Biochemist: Which surface of ribosome maturation factor RimM does this 74-residue minibinder cover?

The target is: MSQVVARLGKPHGIRGEMTVEVRTDDPDERFTPGATFGTDPDIGTLTLTRARWHRDRLMLTFDEVPDRNRAEEIRNTLITVDVSETDDEDAWYIDDLVGAEVVHSGSVIGTVSAVTPGAAQDLIHVELADSGREVMIPFVEEIVPVVDLDNNRVEIDPPAGLLDM

The starting binder is: HMTEEEKFQIFLKLYMSIILKALEKGTILSGYLYDENGKPVSEMTEEELKEFKDEELKKDIEEDAEKVFKANFN

Structural biologist: Mainly a hydrophobic patch around target M136, P138, I143 and L162, and the nearby target loop from G118 to D122. Binder helices 1 and 3 lie there, while loop residues between them reach toward target W53 and W92. The structures and binding outcomes here are all predictions, with no measurements behind them.

Biochemist: Tell me what S42W does to affinity. Binder S42 is a loop residue with no steady target contact.

Structural biologist: It leaves predicted affinity about unchanged. The pose shifts, but tryptophan finds no lasting partner either. The starting design remains our baseline, the one each step builds on.

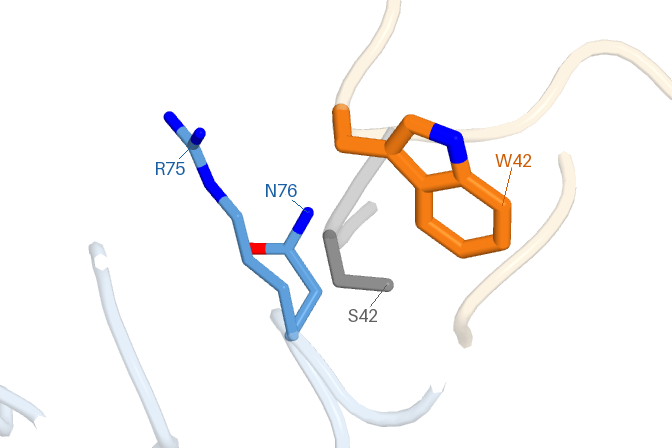
S42W near target R75 and N76, with the old side chain overlaid in gray, the new one orange and target residues blue. In every panel, a dashed line is a polar contact in that particular model; some don't hold up in repeat predictions, and the text doesn't count them.

Biochemist: In helix 1, Y15 hydrogen-bonds to target Q121 and rests against P138. Is Y15L going to bind worse?

Structural biologist: Yes, it is predicted to. Leucine keeps target P138 and reaches L162, but has no hydroxyl for Q121. Losing that bond may contribute, as may the loop contacts lost when the binder shifts.

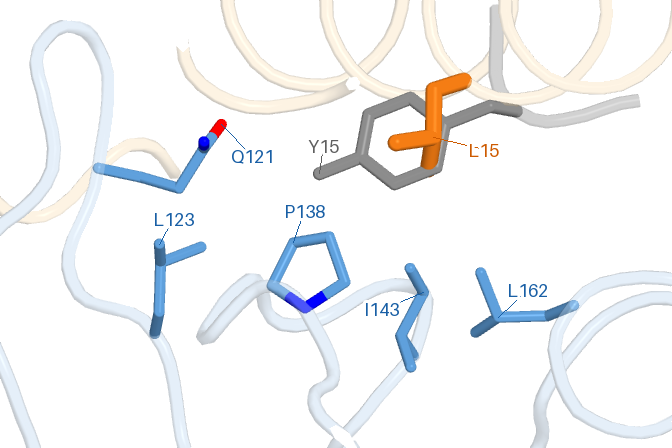
Y15L with target Q121, P138 and L162.

Biochemist: V68 in helix 3 sits against target L123 and M136. Would V68K compromise the hold?

Structural biologist: Yes, severely in the prediction, which yields no reliable pose. Burying a charge among these hydrophobic side chains is probably costly.

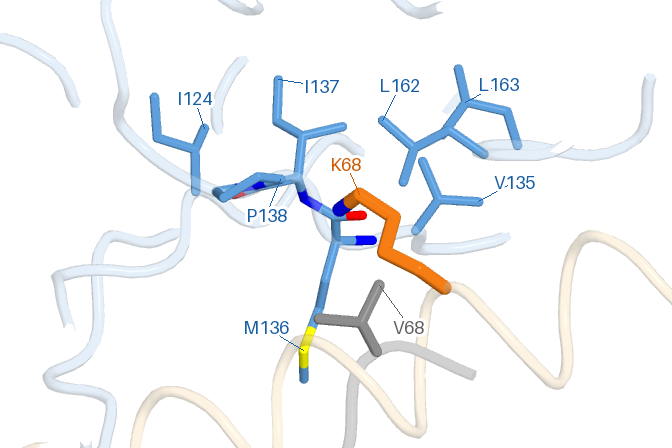
V68K laid onto the earlier pose, near target M136, P138 and L162.

Biochemist: In the binder loop, I28 grazes target Q121 and V140, and L29 contacts W92, F139 and V140. With I28M/L29R, does the binder hold on any differently?

Structural biologist: Yes, the modelled hold improves, making this the baseline. In a shifted pose, M28 settles against target Q121 and V140. R29 pairs its backbone with target F139 and hydrogen-bonds to the backbone of V144 and P145. Arginine's reach and hydrogen-bond donors plausibly suit those carbonyls, though either mutation could be responsible.

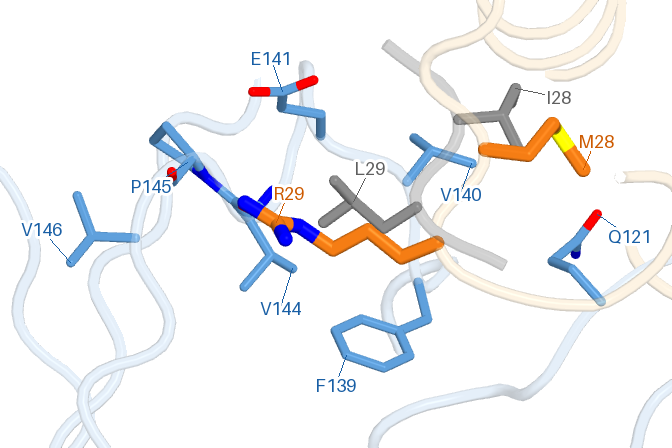
I28M/L29R with target Q121, F139, V140, V144 and P145.

Biochemist: Binder G31 only skims target A120 and Q121. Does G31S bring stronger binding?

Structural biologist: No, predicted binding weakens greatly. Serine hydrogen-bonds to target D122 and the pose moves, but the added contacts don't explain the loss. Perhaps the loop needs glycine's backbone freedom.

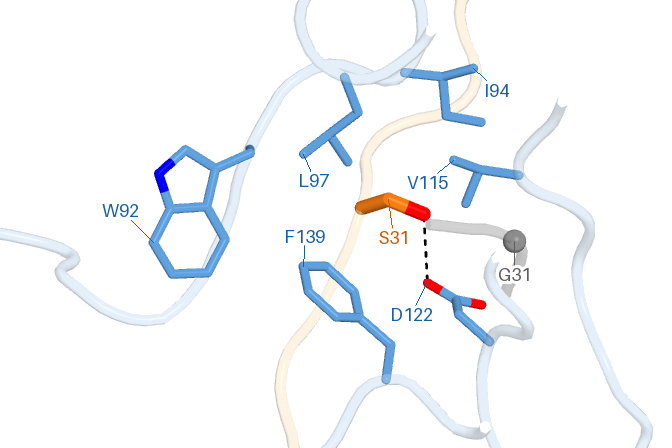
G31S with the old binder overlaid, near target W92, D122 and F139.

Biochemist: How does Y15D/R29N/D60E fare? Y15 meets target Q121 and P138, R29 lies along the stretch from F139 to V147, and D60 in helix 3 touches A119 and A120.

Structural biologist: Far worse computationally, with no dependable pose. Aspartate may sit badly by target P138, and asparagine may lack arginine's reach, but the effects can't be separated.

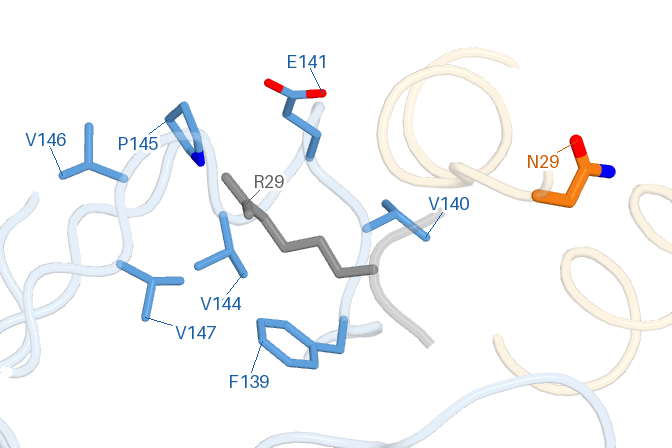
R29N laid onto the earlier pose, near target F139, V144 and P145.

Biochemist: I18 in helix 1 nestles against target I143 and P159, and G31 still skims A120 and Q121. What does I18N/G31A do to affinity?

Structural biologist: It sharply lowers predicted affinity. The pose shifts, N18 loses target I143, and A31 merely brushes R52. A polar group in a hydrophobic site could be to blame, or again the loss of glycine.

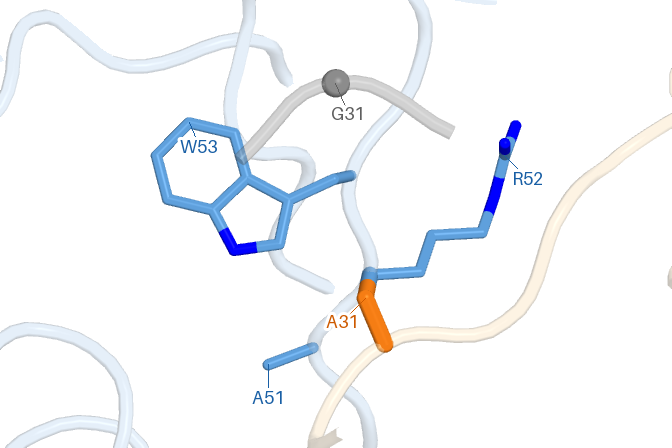
G31A with the old binder overlaid, near target A51, R52 and W53.

Biochemist: Is I18Y/K39S/V68L going to bind worse? I18 contacts target I143 and P159, V68 contacts L123 and M136, and loop residue K39 has no regular partner.

Structural biologist: Yes, much worse by prediction. Y18 and L68 keep those partners, and L68 adds target I137 and P138, yet the binder moves and its L14 leaves target L162. The larger side chains may prop the helices out of place.

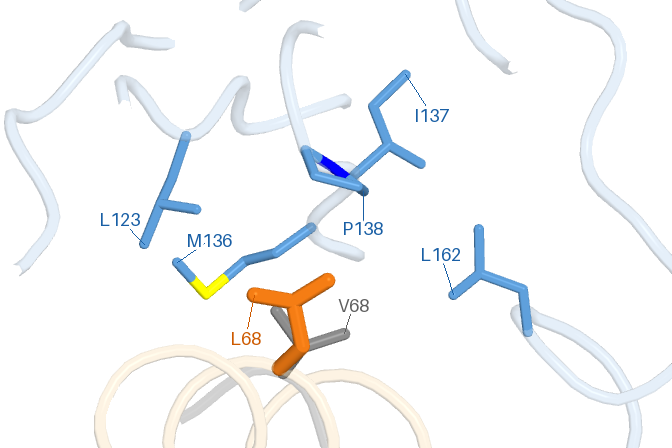
V68L with the old binder overlaid, near target L123, M136 and P138.

Biochemist: L14 in helix 1 lies against target G161 and L162. Would L14M compromise the hold?

Structural biologist: Yes, the expected hold is weaker. Methionine keeps the same partners in a shifted pose, so the contacts offer no clear cause. Leucine's shape may simply fit better.

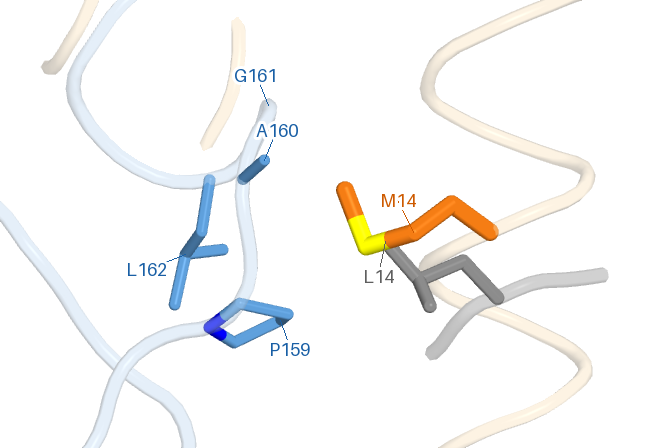
L14M with target P159, G161 and L162.

Biochemist: In the baseline's loop, S30 touches target D122, Y32 touches A120, and Y34 has no steady partner. Does S30T/Y32R/Y34F change the hold?

Structural biologist: Yes, it is predicted to hold on better and becomes the baseline. The pose changes, and T30 only grazes target Q121. R32 and F34 form backbone-to-backbone hydrogen bonds with target W92, and F34 also with I94. Binder L33 now meets target W92, L97 and D122. This strand-like pairing probably outweighs the contacts lost around target V140, though no single mutation can take credit.

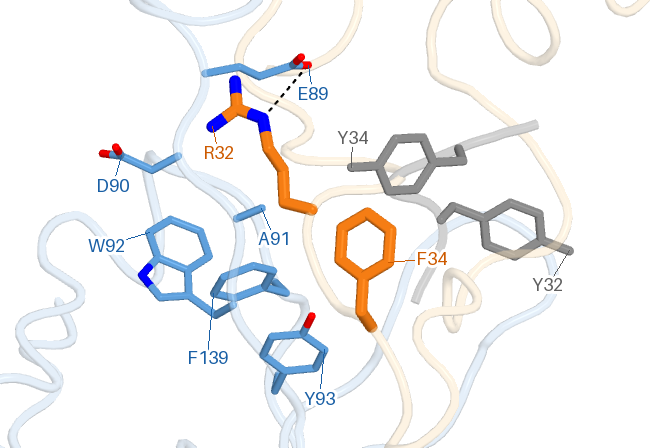
Y32R/Y34F with the old binder overlaid, near target E89, A91, W92 and Y93.

Biochemist: Does E43V/F52L/D54P/E56K bring stronger binding? Binder E43 and F52 are in loops, D54 and E56 are in helix 3, and none steadily touches the target.

Structural biologist: Yes, computed binding strengthens, and all four carry forward. The new residues make no steady contact either, although the backbone of binder S42 gains a hydrogen bond to target D122. The benefit may be indirect, through the shape of the loop or the start of helix 3.

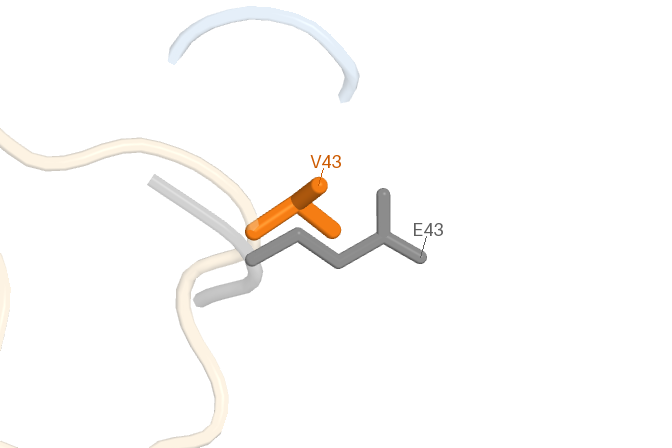
E43V, with no target residue close enough to draw.

Biochemist: How does A22S/R29K/F34N/I61M fare? A22 in helix 1 touches target V140, and R29 bonds to the backbone of V144 and P145. F34 lies against target A91 and Y93, and I61 in helix 3 brushes A120.

Structural biologist: Worse, the predictions say. S22 and M61 keep their neighbours, but K29 loses those backbone bonds. N34 retains the strand-like pairing while losing target A91. Either loss could matter.

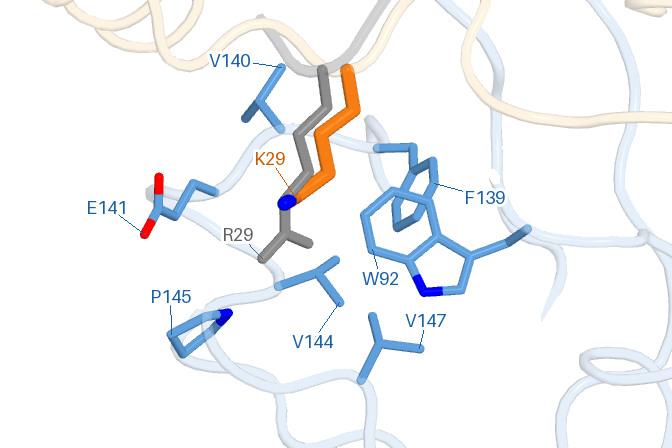
R29K with target F139, E141, V144 and P145.

Biochemist: K67 in helix 3 just reaches target P117, L123 and M136. Tell me what K67I does to affinity.

Structural biologist: It raises predicted affinity and joins the baseline. Isoleucine rests against target M136, probably extending the hydrophobic face where lysine offers little. Binder T30 also gains a hydrogen bond to target Q121.

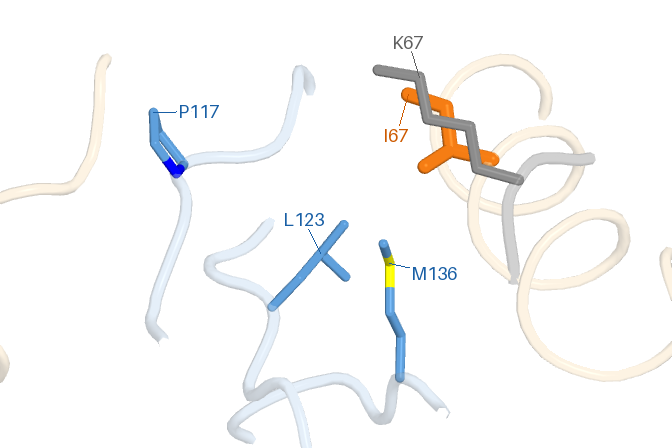
K67I with target P117, L123 and M136.

Biochemist: Is Y15D/A22G/R29Q/R32E going to bind worse? Y15 covers target P138, A22 meets V140, R29 bonds to V144 and P145, and R32 forms a salt bridge with E89.

Structural biologist: Yes, the prediction is far worse, with no trustworthy pose. E32 could repel target E89, and D15 again brings charge to a hydrophobic patch, but neither effect is isolated.

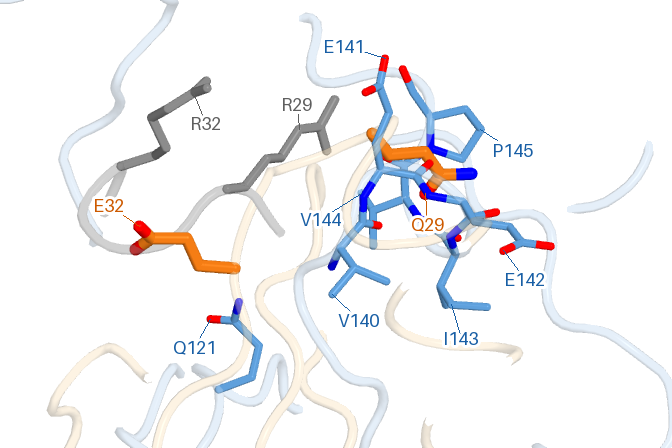
R29Q/R32E laid onto the earlier pose, near target Q121, E141, V144 and P145.

Biochemist: Would I18M/A22R/D60I/N72Y compromise the hold? I18 contacts target I143 and P159, A22 meets V140, and D60 touches A119 and A120. N72 in helix 3 hydrogen-bonds to the backbone of target M136 and L162.

Structural biologist: Yes, the modelled hold suffers badly. Y72 touches target M136 but loses those bonds, M18 moves to P138, and I60 keeps only glancing contact. R22 bonds to the backbone of target A120, while binder F11 and L14 come off target L162. Added bulk plausibly displaces the helices.

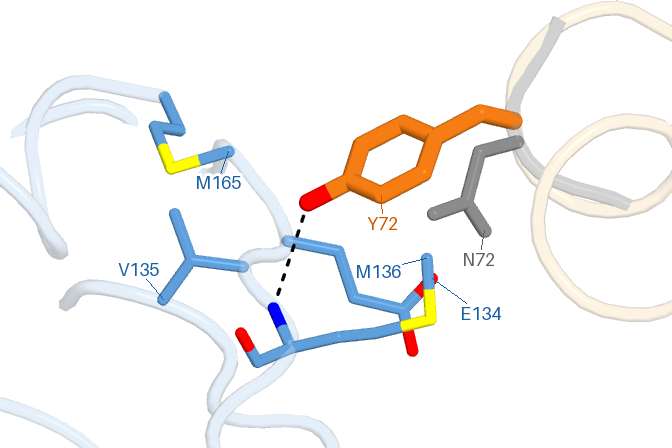
N72Y with the old binder overlaid, near target V135, M136 and M165.

Biochemist: Binder L14 now contacts target P159, G161 and L162. If we swap in L14F, is the hold any different?

Structural biologist: Yes, it is predicted to loosen. Phenylalanine keeps those neighbours, but binder I18 loses target P159. As with methionine, being hydrophobic seems insufficient without leucine's shape.

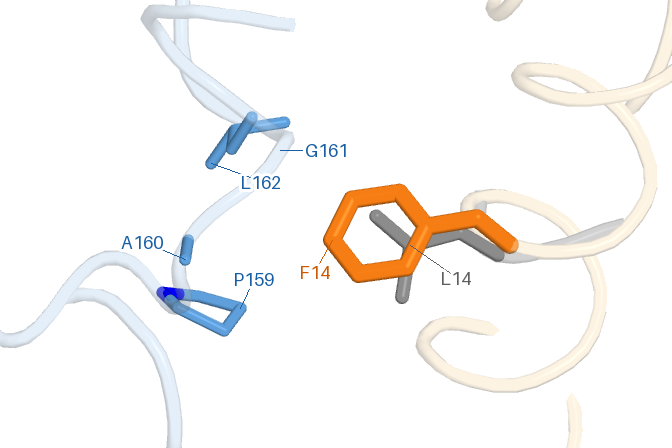
L14F with target P159, G161 and L162.

Biochemist: In helix 1, F11 leans on target L162 and K21 brushes E142. Loop residue V43 skims target P117 to A119. Does F11I/K21Y/V43T bring stronger binding?

Structural biologist: No, predicted binding weakens. Y21 settles against target E142, but T43 has no steady partner and I11 hardly reaches L162. Binder L14 and F73 also lose contacts nearby, so removing the F11 ring may loosen that corner.

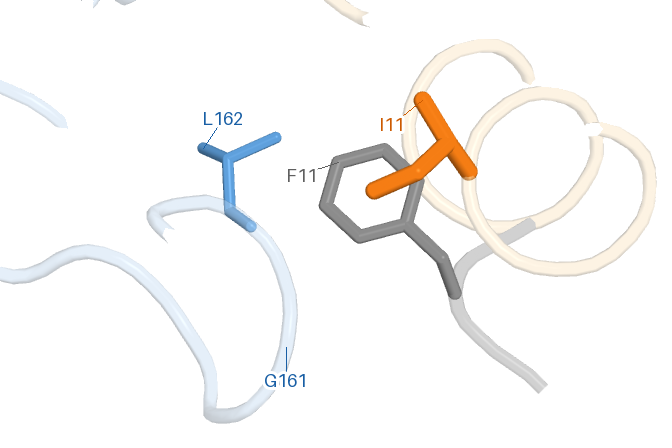
F11I with target G161 and L162.

Biochemist: Which design comes out best overall?

Structural biologist: The one carrying I28M/L29R, S30T/Y32R/Y34F, E43V/F52L/D54P/E56K and K67I. It is predicted to bind far better than the start, with a confidently modelled interface.

Its sequence is: HMTEEEKFQIFLKLYMSIILKALEKGTMRTGRLFDENGKPVSVMTEEELKELKPEKLKKDIEEDAEIVFKANFN

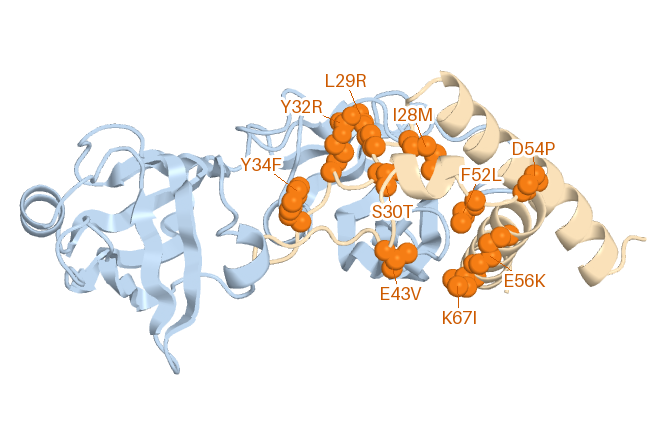
The final complex, with the target pale blue, the binder pale orange and side chains that differ from the start as orange spheres.

Biochemist: So what does this target want from a binder?

Structural biologist: The predictions favor closely fitted hydrophobic helices. On helix 1, that means aromatic F11 and branched L14 against target L162, Y15 over P138, I18 against I143 and P159, and small A22 beside V140. On helix 3, I67 and V68 cover target M136, while polar D64 and N72 hydrogen-bond to the target backbone.

They also favor a binder loop that engages the backbone: R29 reaching target V144 and P145, glycine at 31, and R32 through F34 running along target W92 to I94, with a positive charge facing E89.

They disfavor lysine at binder position 68, serine at 31, leucine at 15, and methionine or phenylalanine at 14. Acidic residues at 15 or 32, shorter ones at 29, and extra bulk at 18, 22, 68 or 72 also look risky, though that evidence comes from combined mutations.